# Sequence variants of a minibinder against endonuclease YncB

The target is endonuclease YncB (thermonuclease family) from Pseudomonadota.

Target sequence: MTVLNRLAVAIALSLASAGSAEPIVGRAVVVDGDTFDVGRTRIRLWGIDAPEDRQTCTDMQQRAWPCGDRARNALRARLAAGSVRCEPQYLDRGGRQVAICTIGGRDLARQLVEQGWALDYPQFSRGVFQAAERQARVARVGVWRGRITPPWQWRSQHEVRTERGQQADRRCRIKGNINAEGQRIAHAPGQRDYATVRIDAGRGERWFCTLPAARAAGWRPAER

Starting binder sequence: PTEEDFERDFRALKKLGRKVFRELNARGNLSDKEWNRRFNKETNPMRDELFKKFPDFAKKKYSG

Structure prediction before any mutation:
Amino acid sequence: MTVLNRLAVAIALSLASAGSAEPIVGRAVVVDGDTFDVGRTRIRLWGIDAPEDRQTCTDMQQRAWPCGDRARNALRARLAAGSVRCEPQYLDRGGRQVAICTIGGRDLARQLVEQGWALDYPQFSRGVFQAAERQARVARVGVWRGRITPPWQWRSQHEVRTERGQQADRRCRIKGNINAEGQRIAHAPGQRDYATVRIDAGRGERWFCTLPAARAAGWRPAER
Amino acid sequence: PTEEDFERDFRALKKLGRKVFRELNARGNLSDKEWNRRFNKETNPMRDELFKKFPDFAKKKYSG
Repeated sequence: MTVLNRLAVAIALSLASAGSAEPIVGRAVVVDGDTFDVGRTRIRLWGIDAPEDRQTCTDMQQRAWPCGDRARNALRARLAAGSVRCEPQYLDRGGRQVAICTIGGRDLARQLVEQGWALDYPQFSRGVFQAAERQARVARVGVWRGRITPPWQWRSQHEVRTERGQQADRRCRIKGNINAEGQRIAHAPGQRDYATVRIDAGRGERWFCTLPAARAAGWRPAER
Repeated sequence: PTEEDFERDFRALKKLGRKVFRELNARGNLSDKEWNRRFNKETNPMRDELFKKFPDFAKKKYSG
């Protein structure tokens, strides 16, 4: 009655290697609509694209609503169902672990697309979630209750404005970010997330010339 | 086409992805859009072939 327990222990030991191809298993902490942390690993769900934290959508009456925040909450709700099992694929440019993840044996990315909280991302998925997305559109769920700019298009448009703002002052290299939780976090050159943070003055994000200036304005330094 | 053949080719695709990541990040000056374009140009042909050769195994793995 106990032979199965010895095999489970052996499998667990194989997960000790950092950056390995082995499955990453555990409880997750949401970061945004397609990104979450399992232990020390930041997971990016393969093949889908969720609205960005600061992205808004419109409803059928052309009224804006915070679909980025709503997508993050939808992922949080799915992650609450139990431990995720993530099969690593590769790292993206920012060093996040792109992975295929399941909860309870069901694909997490597919569930998000079915509920209208993420889009099929064709340049990566090659259309794997197109049928699920069409079903969500027909059912008018999530972001499909109105209109969404595809997140990759929204980022491209937003990146142009952010890049122009980032060239305003060569001496002021501290990025004063406001994350999805409303926290003011200052990033200095060389910190892990510095290159990926983009400043949006319309959200109250700003550049600072020094970390002390950022602290004085209410931004805390990133821990890494 | 067997499940073992699929898993072999799937592992090869993952290895390619890690190799391309290292090569592109060694450049150090690509925008997100250009980085993604080059990554997908290098890896998508093998991914497309995997879906063509093993449609049922790939569907189960990626979206099951």

All structures and binding outcomes here come from computation, not measurement.

Variant 1. D32E lengthens a binder residue in helix 2 that forms a salt bridge with target R93 and lies near the like-charged target E159. Predicted binding is greatly improved, and this becomes the parent sequence. E32 keeps both neighbors but pairs with target R155 instead, probably because of its longer reach.

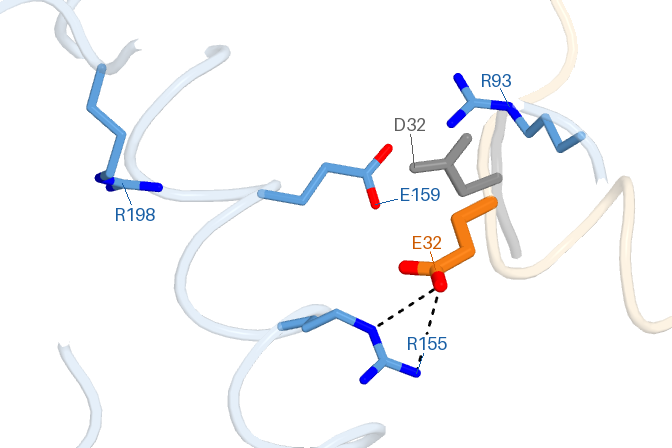
D32E, with the old side chain in gray, the new one in orange, and target R93, R155, E159 and R198 in blue. In every panel, a dashed line is a polar contact in that particular model; a bond that most other predictions lack is treated as absent in the text.

Variant 2. L30E and S31N alter a binder loop, where the L30 backbone hydrogen-bonds to target R93 and S31 grazes the target. Predicted binding is essentially unchanged, so the parent sequence stays. Binder N25 loses its bond to R93, but the loop's bond survives, as expected of a backbone contact.

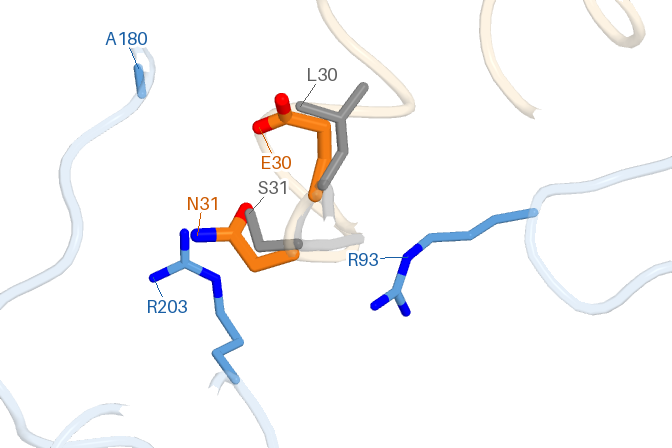
L30E and S31N near target R93, A180 and R203, with the old binder overlaid on the new pose.

Variant 3. E32R reverses the charge of the binder residue paired with target R155. The variant ranks far lower. R32 sits close to target R93 and R155, which suggests that repulsion replaces attraction. The salt bridge from binder K14 to target E87 also disappears.

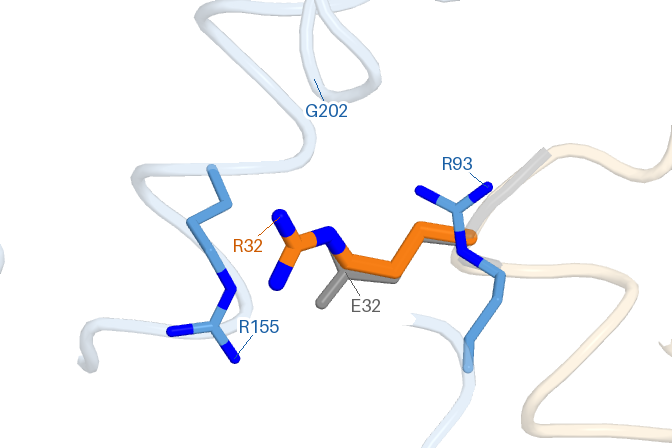
E32R near target R93 and R155, with the old binder overlaid on the new pose.

Variant 4. L30V changes the loop residue bonded to target R93, and N36L a helix 2 residue resting on target F124. The pair is computed to be strongly unfavorable. V30 keeps the backbone bond and meets target T196, while L36 contacts target Y121 and F124. Binder N40 loses contact with F124 and a hydrogen bond to target Q123, a possible cost that cannot be assigned to either change.

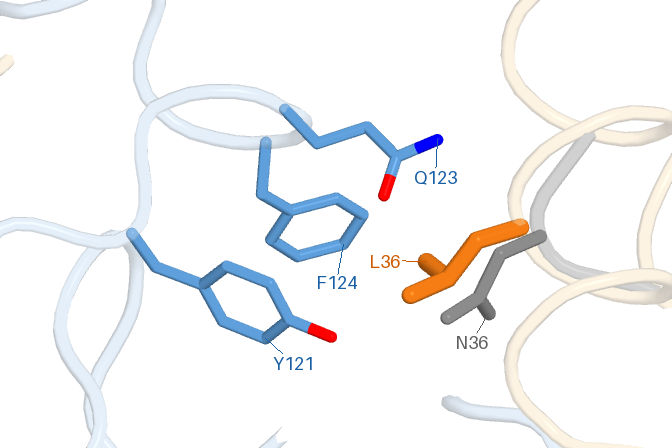
N36L with target Y121, Q123 and F124, with the old binder overlaid on the new pose.

Variant 5. Y62R replaces a helix 3 tyrosine that lies against target W46, I100 and V128. The variant is much less likely to bind, by the model. No reliable arrangement of the complex emerges, but a charged side chain plausibly suits this hydrophobic patch poorly.

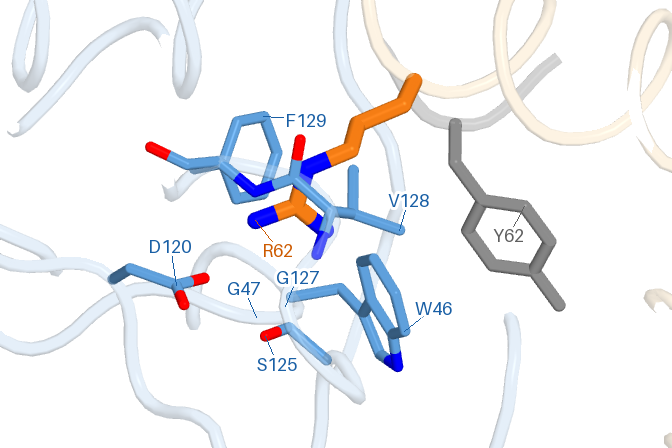
Y62R overlaid on the parent's pose, near target W46, V128 and F129.

Variant 6. F21L shrinks a helix 1 side chain in contact with target L91 and D92. It comes out far behind in the prediction. L21 touches the same residues, so its own contacts do not explain the result. Indirect losses may matter: binder N25 no longer bonds to the backbone of target R93, and binder E32 no longer rests against that residue.

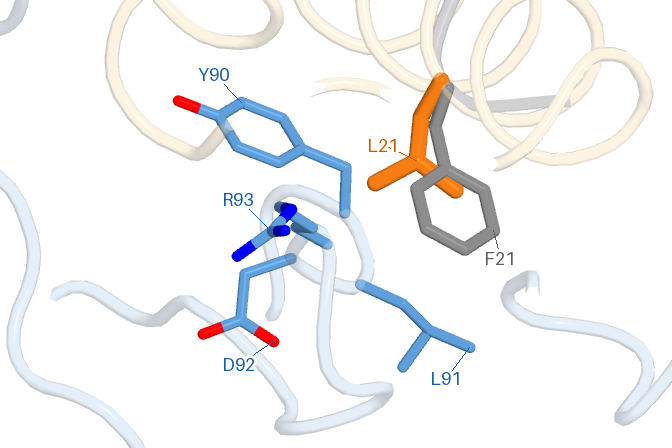
F21L near target L91, D92 and R93, with the old binder overlaid on the new pose.

Variant 7. Y62V puts a small hydrophobic residue in place of the binder ring covering target W46, I100 and V128. Predicted binding is sharply reduced, and the binder cannot be placed with confidence. Together with Y62R, this suggests that the patch needs something like tyrosine's broad ring, and that nonpolar character alone is insufficient.

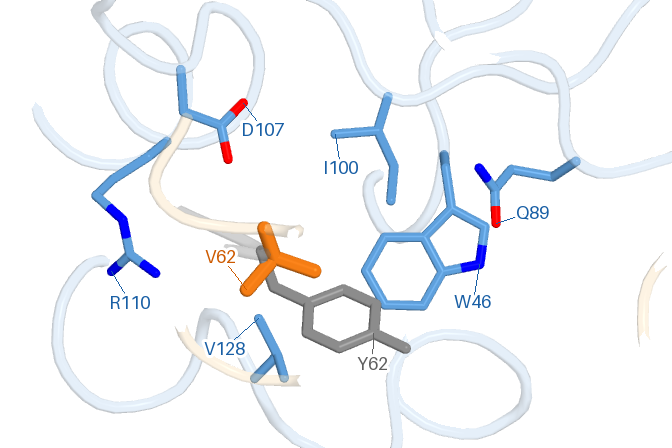
Y62V with target residues including W46, I100 and V128.

Variant 8. G64A adds a methyl group to the binder's last residue, which only brushes target D107. The variant ranks lower. A64 makes marginal contact with target G105 and D107, while binder S63 loses contact with target F129. Glycine's flexibility may help the chain end settle.

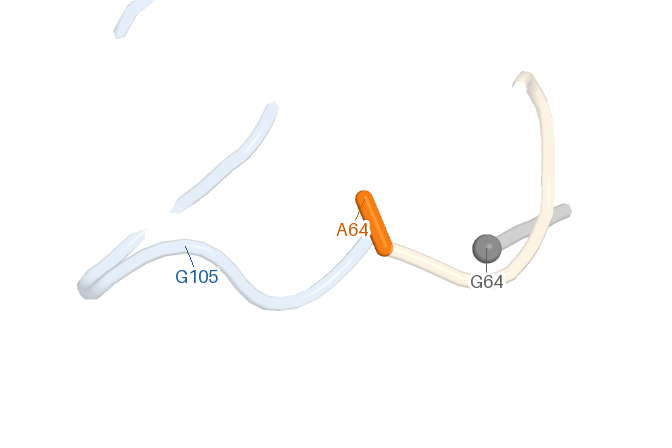
G64A near target G105, with the old binder overlaid on the new pose.

Variant 9. D48A removes the helix 2 carboxylate that pairs with target R126. The change is computed to be highly unfavorable. Alanine scarcely reaches R126, and binder N44 also stops packing against it. Reduced engagement of this arginine is the likely cause.

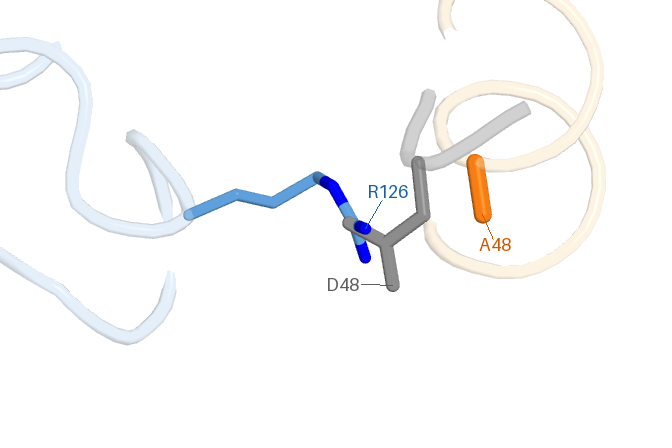
D48A beside target R126.

Variant 10. F10Y alters a helix 1 residue lying on target E87, and N40L replaces a helix 2 residue that hydrogen-bonds to target Q123 and touches target F124. The variant ranks about level with the parent sequence and is not kept. Y10 gains hydrogen bonds to target E87 and Q89, whereas L40 retains only packing, and binder E32 loses its salt bridge to target R155. Gains and losses may cancel.

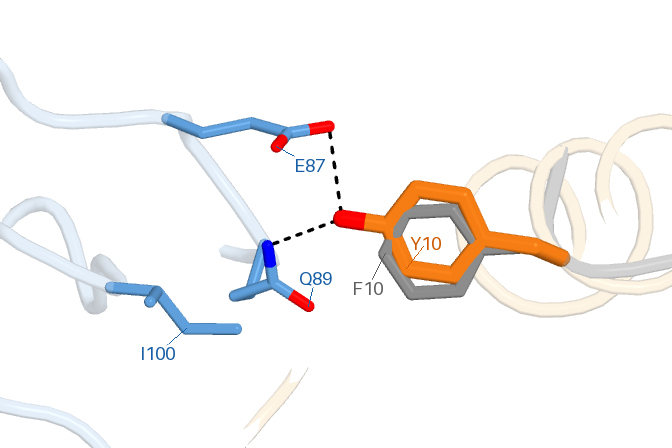
F10Y near target E87, Q89 and I100, with the old binder overlaid on the new pose.

Variant 11. R18F replaces a helix 1 arginine that skims target residues including Q89 and Y90, and R47L replaces a helix 2 arginine lying against target R126. The variant ranks higher, and both changes enter the parent sequence. F18 meets target L91, while L47 maintains contact with R126. Added hydrophobic contact and less positive charge beside R126 could each help, but their effects are not separated.

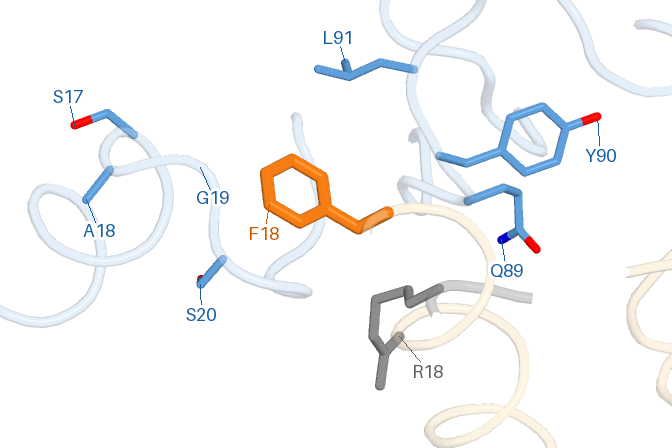
R18F with target residues including Q89, Y90 and L91.

Variant 12. F21L and F39M replace two binder rings, the first touching target L91, D92 and G95, and the second, in helix 2, touching target Y90. Predicted binding is reduced. M39 still reaches Y90, but L21 retains only L91, which binder F18 no longer contacts. Thinner packing there may be responsible, although either change could contribute.

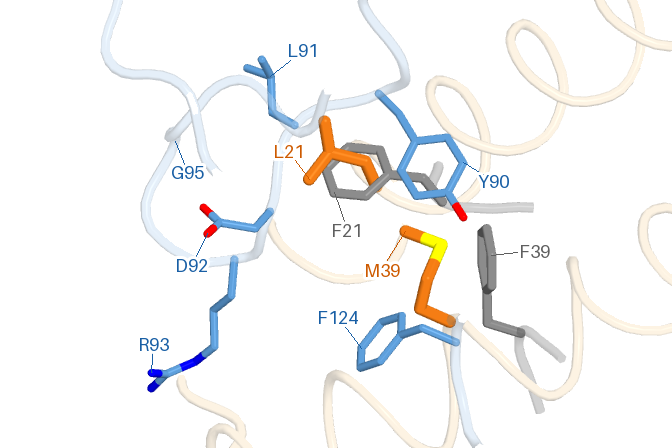
F21L and F39M with target residues including Y90, L91, D92 and G95.

Variant 13. K14N in helix 1 and K61F in helix 3 remove two lysines that form salt bridges with target E87; K14 also touches target Q89. By the model, this variant is far less likely to bind, and its placement is too uncertain to assign contacts. Leaving E87 without either positive partner is a plausible cause, though the share of each lysine is unknown.

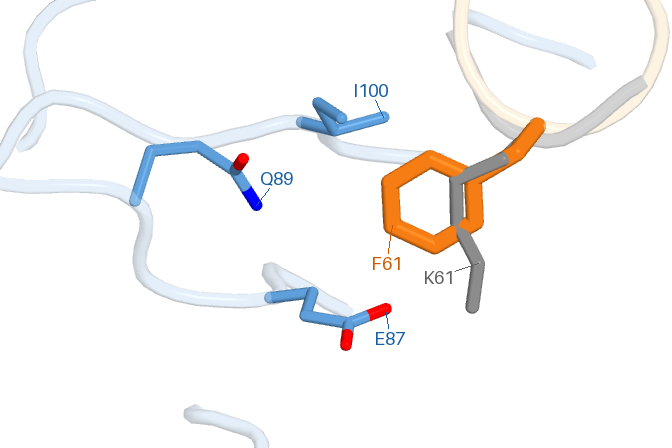
K61F overlaid on the parent's pose, near target E87, Q89 and I100.

Variant 14. F21S exchanges the binder ring on target L91, D92 and G95 for a small polar side chain. It comes out ahead in the prediction and joins the parent sequence. S21 touches L91 and hydrogen-bonds to its backbone. Binder F18 gains contacts with target P88 and Q97, and binder N25 bonds to the D92 backbone. Since leucine is unfavorable here, the benefit probably reflects the new hydrogen bonds and repacking around F18 more than removal of the ring alone.

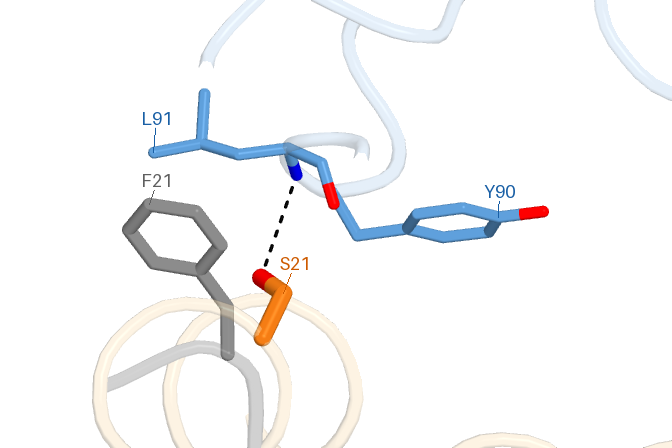
F21S near target Y90 and L91, with the old binder overlaid on the new pose.

Variant 15. D48Q substitutes a neutral amide for the binder's salt-bridge partner of target R126. Predicted binding is about the same, and the parent sequence keeps D48. Q48 loses the charge pairing but packs against R126. Set beside D48A, this suggests that reaching the arginine matters more than carrying a negative charge.

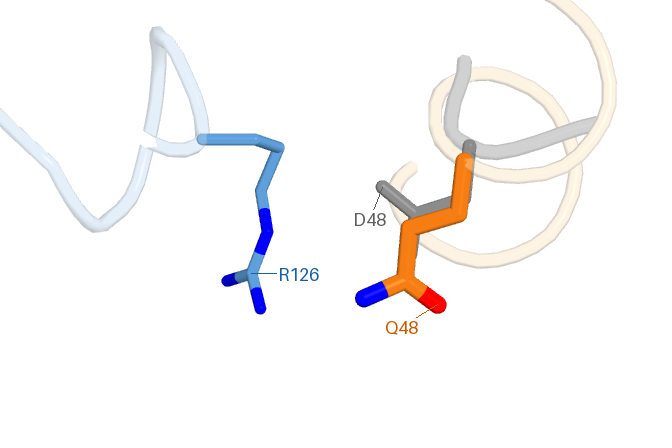
D48Q beside target R126.

Variant 16. S21Y replaces the serine bonded to target L91, and N44D adds charge to a helix 2 residue that bonds to the backbone of target Q123 and touches target R126. The variant ranks far lower and yields no dependable binding geometry. Tyrosine may be too bulky to reproduce serine's bond, and aspartate lacks asparagine's hydrogen-bond donor, but neither explanation is tested alone.

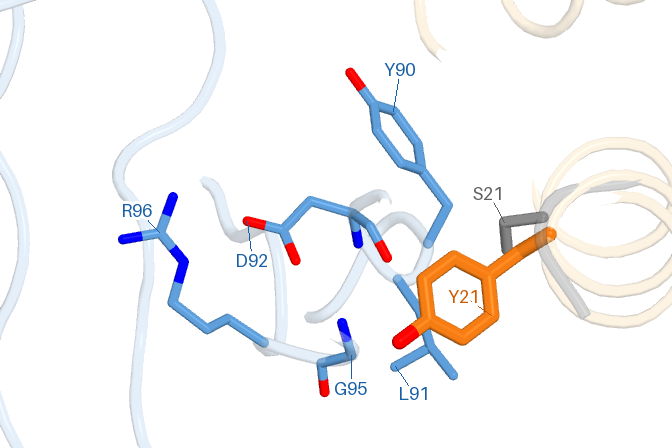
S21Y overlaid on the parent's pose, near target Y90, L91 and D92.

The best design is variant 14, which carries R18F, F21S, D32E and R47L. It ranks far higher than the starting binder, and its interface is predicted with confidence.

Final binder sequence: PTEEDFERDFRALKKLGFKVSRELNARGNLSEKEWNRRFNKETNPMLDELFKKFPDFAKKKYSG

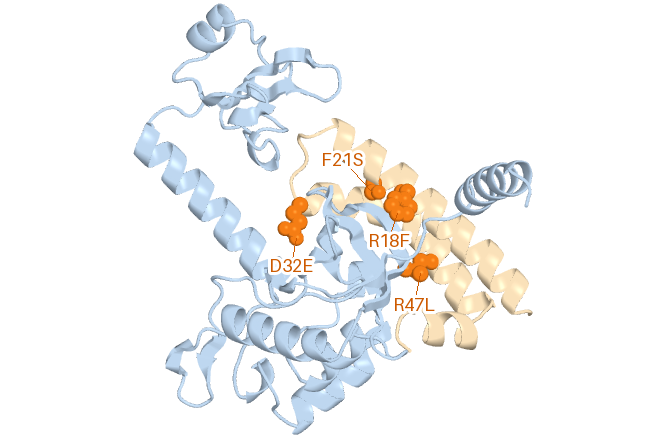
The final complex, with the target in pale blue, the binder in pale orange, and side chains that differ from the start as orange spheres.

The predictions favor a binder that matches the target's local charges. This means glutamate at binder position 32, facing target R155, and lysines at 14 and 61, tested only together, around target E87. Position 48 needs a side chain that reaches target R126, with aspartate and glutamine serving about equally.

They also favor tyrosine at binder position 62, over target W46 and I100, and a small hydrogen-bonding serine at 21, against the backbone of target L91. That serine is assessed only alongside binder F18 and L47, hydrophobic residues favored as a pair. Binder N36, N40 and N44 supply modelled hydrogen bonds to target Y121 and Q123, although their individual importance is unresolved.

The predictions argue against arginine at binder position 32, arginine or valine at 62, leucine at 21, alanine at 48 or 64, and removal of both lysines facing target E87.